# Reshaping a nanobody's interface with a bacterial globin

The target was a globin, a member of the heme-binding protein family, from Thioalkalivibrio versutus. The site considered here was a largely helical surface with adjoining loops.

Target sequence: MTPPNVESSYRRCCADASFLARFRLALRAADGQVSGIFDPLSARQQEVMLDASIRAALDFSSGDPQGASRVSEMIHVHGRQGRVPVPPALYPVWLESLIQAVRETDPHWSDALERRWRAQLMPAVDMFVELYLSA

Starting nanobody: QVQLVESGGGLVQPGGSLRLSCVDSRSISDYKSSNWYRQAPGKERELVAALTDDGSALYADSVKGRFTISRDNAKNTVYLQMRDLKPEDTAVYYCNLRLRGSDEDSPWGQGTQVTVSS

Structure prediction before any mutation:
Amino acid sequence: MTPPNVESSYRRCCADASFLARFRLALRAADGQVSGIFDPLSARQQEVMLDASIRAALDFSSGDPQGASRVSEMIHVHGRQGRVPVPPALYPVWLESLIQAVRETDPHWSDALERRWRAQLMPAVDMFVELYLSA
Amino acid sequence: QVQLVESGGGLVQPGGSLRLSCVDSRSISDYKSSNWYRQAPGKERELVAALTDDGSALYADSVKGRFTISRDNAKNTVYLQMRDLKPEDTAVYYCNLRLRGSDEDSPWGQGTQVTVSS
């Protein structure tokens, strides 16, 4: 058996109906600024948006040609001058909240898998922070 | 033969309080998280509260500030303290324990009915 990978972990988590709810609730609990961004949206809308953010970050980090396009779209919406700006301080919170949800929902969770999630997503987090400031 | 036993439900008036308990007869203490779900008639089961082994707690928006989840490791018991109860809190409440290092979650118990009615 090959070592666990983040794509397989993401698919397992998505099979758990509570995964995105746990991610959303963890994120809202961790930082009050999230409430201001999310309160106009239904819980379902929040979860759809968060799932899209996971997909975008994974595609960017894997070198997927569509990853650059998805990052550009996220910066357009969420950058300093976007329609729904997301302060740079929230991206590390986003990561920690996502990791917590993975820990709670992936039946194959391990410390090694958690380290792989962090390693794979940190470049996307760093890029979102950098591009927010330059937009 | 291993069972989660939920208890503490009942009929209360709006504004009332209840404390739910969940006991795992196996005395297993190695959980990733301890969770309470509820299911109202005609609705899907929903996550109400979760407590991780590091002490972090999560709450559904509809219960935040009114419900508190806690765990007593010596008694192998998870609690849900419910205050300021509202008619929309009426549901069967279930606990669920997620195990560290295992592919298997705890099975669902029978649940405990909470009814909030004047």
């Amino acid at each position: 058996m090959t070592p666990p990978n983040v794509e397989s972990s993401y698919r397992r988590c998505c099979a758990d109906a509570s995964f995105l709810a746990r991610f959303r609730l963890a994120l809202r609990a961790a930082d009050g600024q999230v409430s201001g961004i999310f309160d106009p949206l239904s819980a379902r809308q929040q979860e759809v948006m968060l799932d899209a953010s996971i997909r975008a970050a994974l595609d960017f980090s894997s070198g997927d040609p569509q990853g650059a396009s998805r990052v550009s779209e996220m910066i357009h919406v969420h950058g300093r001058q976007g329609r729904v700006p997301v302060p740079p301080a929230l991206y590390p919170v986003w990561l920690e909240s996502l990791i917590q949800a993975v820990r709670e929902t992936d039946p194959h969770w391990s410390d090694a898998l958690e380290r792989r999630w962090r390693a794979q997503l940190m470049p996307a987090v760093d890029m979102f922070v950098e591009l927010y400031l330059s937009a | 033969q291993v069972q989660l036993v939920e208890s503490g439900g009942g009929l209360v008036q709006p504004g009332g309080s209840l404390r739910l308990s969940c006991v795992d007869s196996r005395s297993i203490s190695d959980y990733k998280s301890s969770n309470w779900y509820r299911q109202a008639p005609g609705k899907e089961r929903e996550l109400v509260a979760a407590l991780t082994d590091d002490g972090s707690a999560l709450y559904a928006d509809s219960v935040k500030g009114r419900f508190t989840i806690s765990r007593d490791n010596a008694k192998n018991t998870v609690y849900l303290q419910m205050r300021d109860l509202k008619p929309e809190d009426t549901a069967v409440y279930y606990c669920n324990l997620r195990l560290r290092g295992s592919d298997e979650d705890s099975p669902w118990g029978q649940g405990t009915q909470v009814t909030v009615s004047s």

All structures and binding effects described here were computed, and none was measured. Residues are numbered sequentially along each chain, not by an antibody scheme. Each round was compared with the parent sequence, meaning the best design up to that point.

## CDR2 and CDR3

The thing to know about round 1, Thr52Tyr + Ser56Arg, is that it was predicted to strengthen the interaction. The starting nanobody could not be placed reliably on the globin, so there were no old contacts to compare. In the variant's CDR2, Tyr52 hydrogen-bonded to target Arg22 and lay against target Gln100 and Glu104. Binder Arg56 hydrogen-bonded to target Gln100, despite the like charge of target Arg103 nearby. The longer side chains plausibly offered more reach, and both were kept.

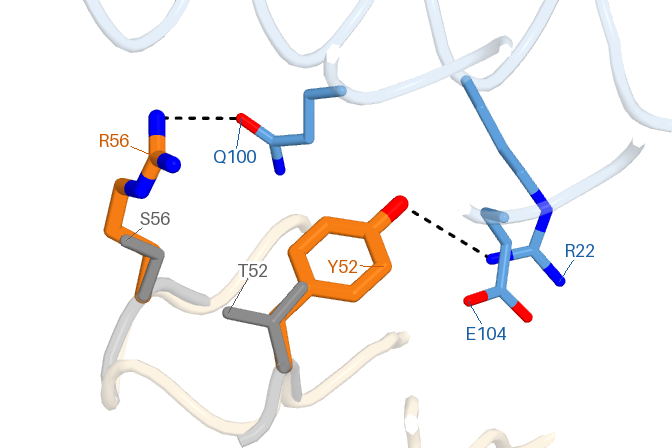
Thr52Tyr + Ser56Arg, with old side chains in gray, new ones in orange, and target Arg22, Gln100 and Glu104 in blue. Each close-up shows one of several predicted models, with close polar atoms joined by dashes; the text goes by what most predictions agree on, which may be fewer bonds.

In round 2 the binder was altered by Ser102Tyr, and its modelled grip tightened. The CDR3 serine had only grazed target Pro107, and the tyrosine made no lasting contact, so the contacts did not explain the gain. Tyr102 joined the parent sequence.

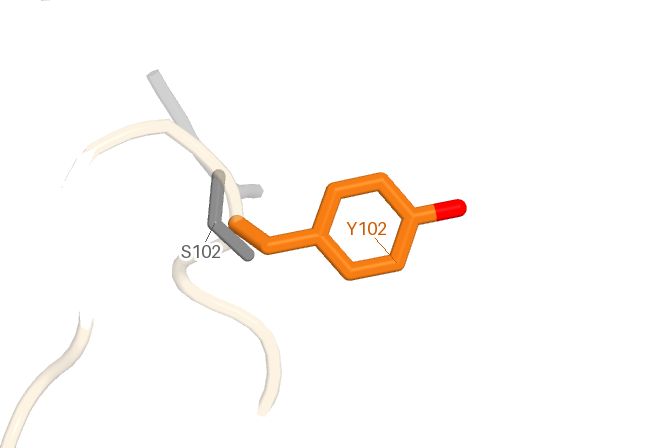
Ser102Tyr, with no target residue near enough to be drawn.

The round 3 variant, Tyr52Ser + Asp54Thr, might well bind less tightly than the parent sequence, by prediction, and was dropped. Ser52 lacked the tyrosine's hydrogen bond to target Arg22 and merely brushed target Gln100 and Glu104. Position 54 went from no steady contact to a glancing one with target Arg103. Nearby, binder Ser33 lost its hydrogen bond to target Glu104, and binder Arg98 its salt bridge to the same residue. Removing the ring may have loosened this patch, though neither change was isolated.

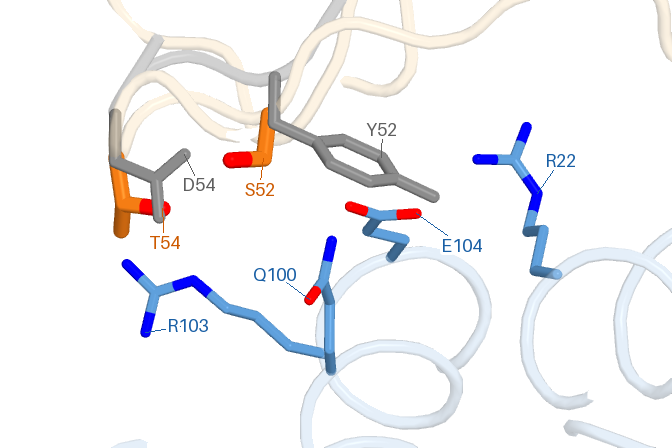
Tyr52Ser + Asp54Thr beside target Arg22, Gln100, Arg103 and Glu104.

## Around CDR1

Applied in round 4, Ser33Asp + Leu58Phe was predicted to be highly detrimental to binding. In the parent sequence, Ser33 of CDR1 hydrogen-bonded to target Glu104, and Leu58 of CDR2 rested on target Leu25 and Ala26. The variant had no dependable placement and was discarded. Repulsion between the acids, or crowding by phenylalanine, could have been responsible.

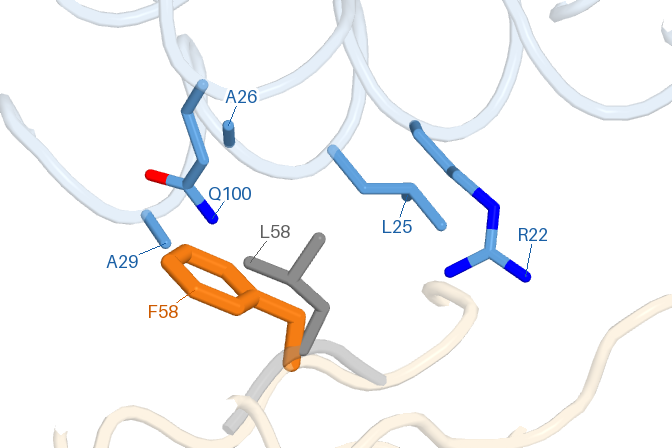
Leu58Phe, laid onto the earlier design's pose, near target Arg22, Leu25 and Ala26.

The main point about round 5, Lys32Leu + Asp103Ile, is that it greatly weakened the computed interaction. Binder Lys32 had hydrogen-bonded to the backbone of target Arg103 and Glu104, while Asp103 in CDR3 had just reached target Pro107. With both charged residues made hydrophobic, no credible complex emerged. The loss could not be assigned to either change, and the parent sequence stood.

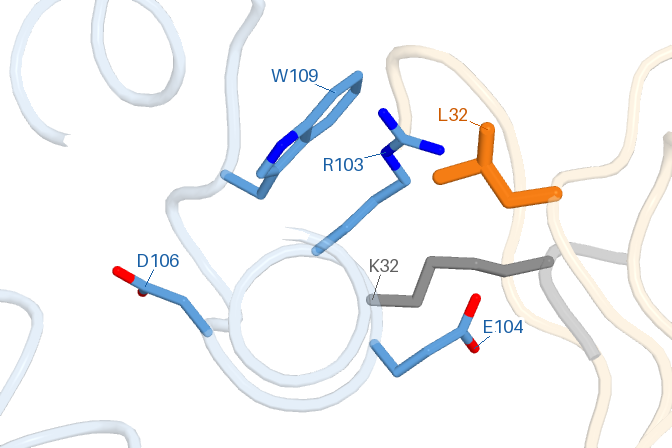
Lys32Leu with target Arg103, Glu104, Asp106 and Trp109.

Round 6 altered the binder by Lys32Leu + Ser33Asn. Its predicted grip was thereby tightened, and both changes were kept. Leu32 traded the lysine's hydrogen bonds for packing against target Glu104 and Thr105. Where Ser33 had bonded only to target Glu104, Asn33 hydrogen-bonded to that residue's backbone and to target Asp16, and leaned on target Arg22. An amide can both donate and accept hydrogen bonds, which may have suited these mixed surroundings.

The nanobody also shifted on the target. Target Arg22 lost its hydrogen bonds to binder Tyr37 and Tyr52 and gained one to the backbone of binder Ser34. Tyr37 now bonded to the backbone of target Ser18, and binder Leu47 moved from target Arg22 to Ala21.

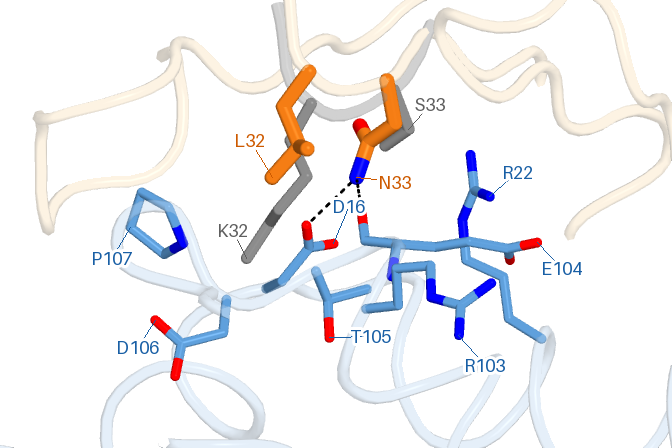
Lys32Leu + Ser33Asn, with the old binder laid onto the new pose, near target Asp16, Arg22, Glu104 and Thr105.

Taken alone, Asn35Thr in round 7 gave a variant expected to bind far less tightly than the parent sequence, and it was rejected. Either residue hydrogen-bonded to target Arg22, but with threonine that arginine lost its bonds to the backbones of binder Ser34 and Leu51 and its packing with binder Ala50. New hydrogen bonds, from binder Asn33 to target Arg22 and binder Tyr52 to target Glu104, did not compensate. The shorter, branched side chain probably disturbed how the arginine was seated.

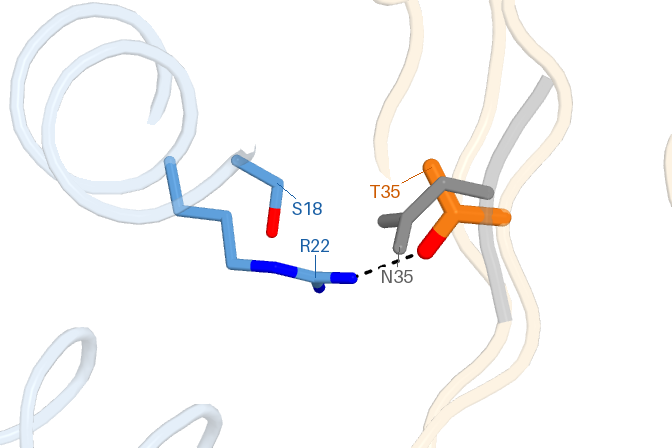
Asn35Thr next to target Ser18 and Arg22.

In round 8, Asn33Asp + Tyr59His was predicted to be very harmful to binding. The variant found no reliable orientation and was set aside. Tyr59 in CDR2 had scarcely met target Leu25, whereas Asn33 had engaged target Asp16, Arg22 and Glu104. That made position 33 the likelier cause, though a paired change could not prove it.

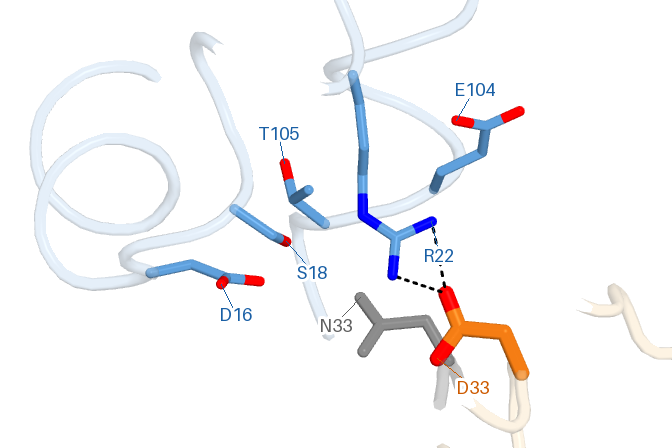
Asn33Asp among target Asp16, Ser18, Arg22, Glu104 and Thr105.

What mattered about round 9, Leu32Pro + Asn35Thr, was that it sharply weakened the modelled interaction. Leu32 had lain against target Glu104 and Thr105, and Asn35 had bonded to target Arg22, but the variant could not be positioned with confidence and was dropped. Proline may have strained the CDR1 backbone, although Asn35Thr had already been costly without it.

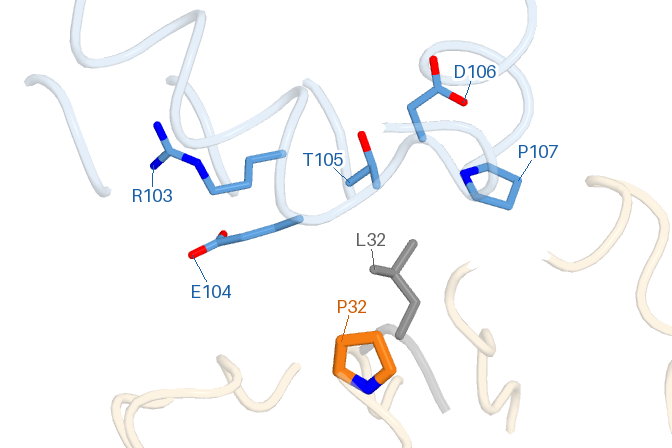
Leu32Pro alongside target residues Arg103 through Pro107.

In round 10 the binder was altered by Asn33Asp alone, and its predicted grip loosened severely. Again no trustworthy complex formed, so the damage seen in round 8 did not require Tyr59His. Aspartate resembles asparagine in shape, but it is negatively charged and its side chain cannot donate hydrogen bonds. It was probably a poor partner for target Asp16 and the backbone of target Glu104. Asn33 stayed.

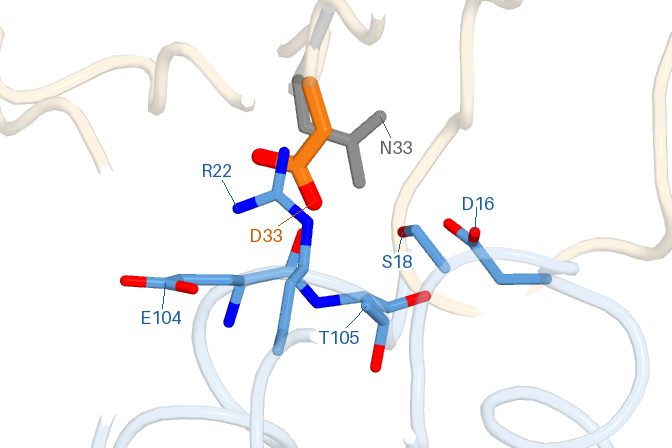
Asn33Asp, laid onto the earlier design's pose, near target Asp16, Arg22 and Glu104.

## The CDR2 and CDR3 flanks

On its own, the Arg56Gly variant of round 11 was expected to bind much less tightly than the parent sequence. By this stage Arg56 lay along target Gln100 and formed a salt bridge with target Glu104, whereas glycine held no steady contact. Losing the charge pair, perhaps along with added loop flexibility, was a likely explanation. Arg56 was retained.

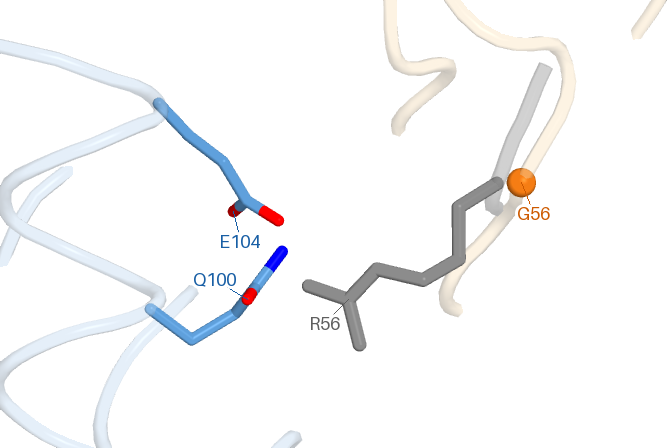
Arg56Gly with target Gln100 and Glu104.

Applied in round 12, Tyr52Phe + Tyr102Trp was predicted to be about neutral for binding and was not adopted. Phe52 sat against target Arg103 and Glu104 as tyrosine had, suggesting that the hydroxyl mattered little in this pose. At binder position 102, either ring only skimmed target Pro107.

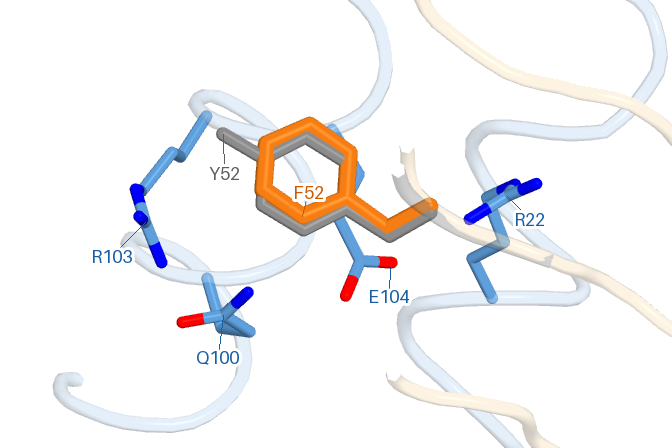
Tyr52Phe beside target Arg22, Gln100, Arg103 and Glu104.

The thing to note about round 13, Asp103Glu, is that it left the computed interaction essentially alone. Both acids packed against target Arg12, while the aspartate's hydrogen bond to target His108 gave way to simple packing. The longer side chain seemed tolerated, but the parent sequence kept Asp103.

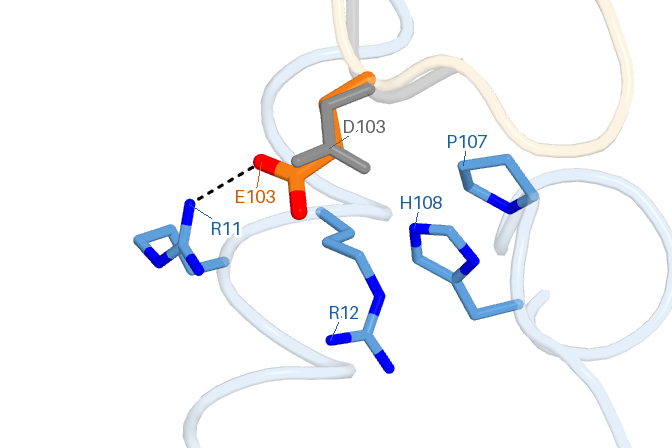
Asp103Glu near target Arg11, Arg12, Pro107 and His108.

Round 14 altered the binder by Asp54Thr + Asp105Pro, and its predicted grip tightened. Position 54 made no steady contact in either form. In CDR3, Asp105 had hydrogen-bonded to the backbone of target Ala17 but sat near the like charge of target Asp16, and Pro105 instead rested on target Ala15. Binder Trp108 gained packing with target Ala17, while binder Leu58 and Arg98 lost theirs with target Ala26 and Asp16, respectively. Relief of charge repulsion may have helped, but the changes were not separated, and both were carried forward.

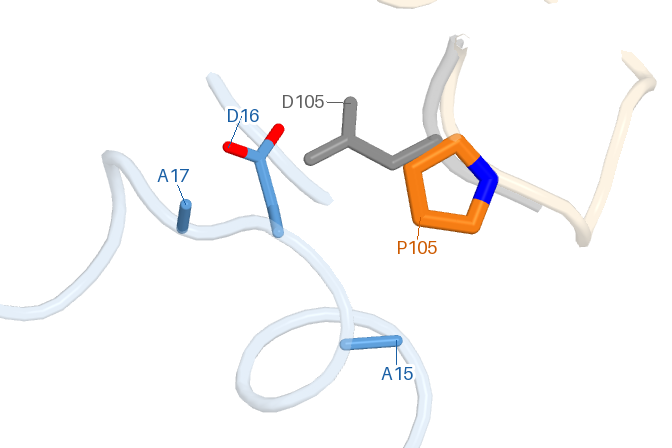
Asp105Pro with target Ala15, Asp16 and Ala17.

The round 15 variant, Tyr52Ser + Arg98Asn, might well bind as tightly as the parent sequence, according to the prediction. Ser52 still packed against target Glu104 but no longer against Arg103. Arg98 in CDR3 had formed a salt bridge with target Asp16, bonded to the backbones of target Arg12 and Thr105, and touched target Pro107. Asn98 offered just a hydrogen bond to that aspartate, and binder Trp108 left target Ala17. New packing of binder Leu32 on target Pro107 and binder Leu58 on target Ala26 may have offset these losses. The parent sequence was unchanged.

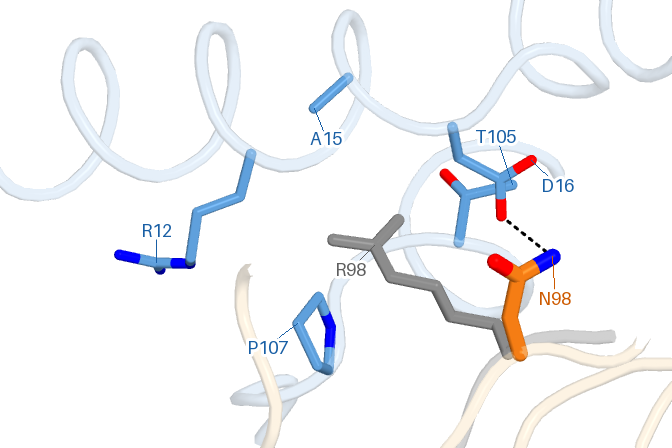
Arg98Asn among target Arg12, Ala15, Asp16, Thr105 and Pro107.

## The whole interface

The best design came from round 14 and carried Lys32Leu + Ser33Asn + Thr52Tyr + Asp54Thr + Ser56Arg + Ser102Tyr + Asp105Pro. It had a confidently modelled interface and was predicted to bind far better than the start.

Final sequence: QVQLVESGGGLVQPGGSLRLSCVDSRSISDYLNSNWYRQAPGKERELVAALYDTGRALYADSVKGRFTISRDNAKNTVYLQMRDLKPEDTAVYYCNLRLRGYDEPSPWGQGTQVTVSS

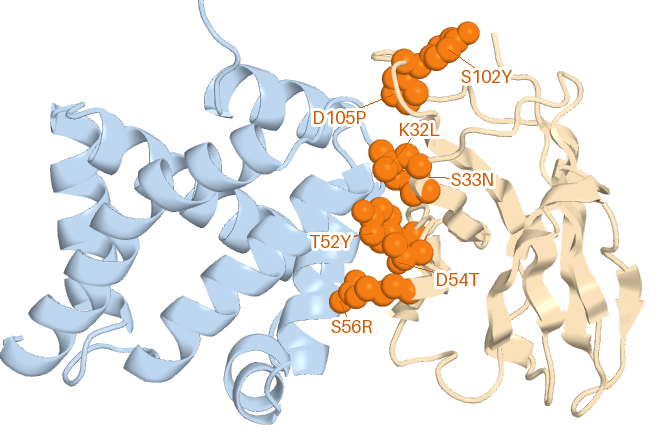
The final complex, with the target in pale blue, the binder in pale orange, and side chains that differ from the start as orange spheres.

The predictions favored a binder that cradled target Arg22, using neutral amides at positions 33 and 35 and the backbones of residues 34 and 51. Around target Glu104 they favored arginine at binder position 56, accompanied by leucine at 32 and an aromatic ring at 52, although serine there was tolerated alongside Arg98Asn. Binder Leu58 covered target Leu25, and the framework's Glu44 and Asp61 formed salt bridges with target Arg44 and Arg28, though neither acid was varied.

CDR3 appeared more permissive. The predictions preferred tyrosine to serine at 102, accepted either acid at 103, and favored proline over aspartate at 105 when paired with Thr54. The clearest things to avoid were an aspartate at 33 facing target Asp16, a threonine at 35, and stripping the side chain from position 56.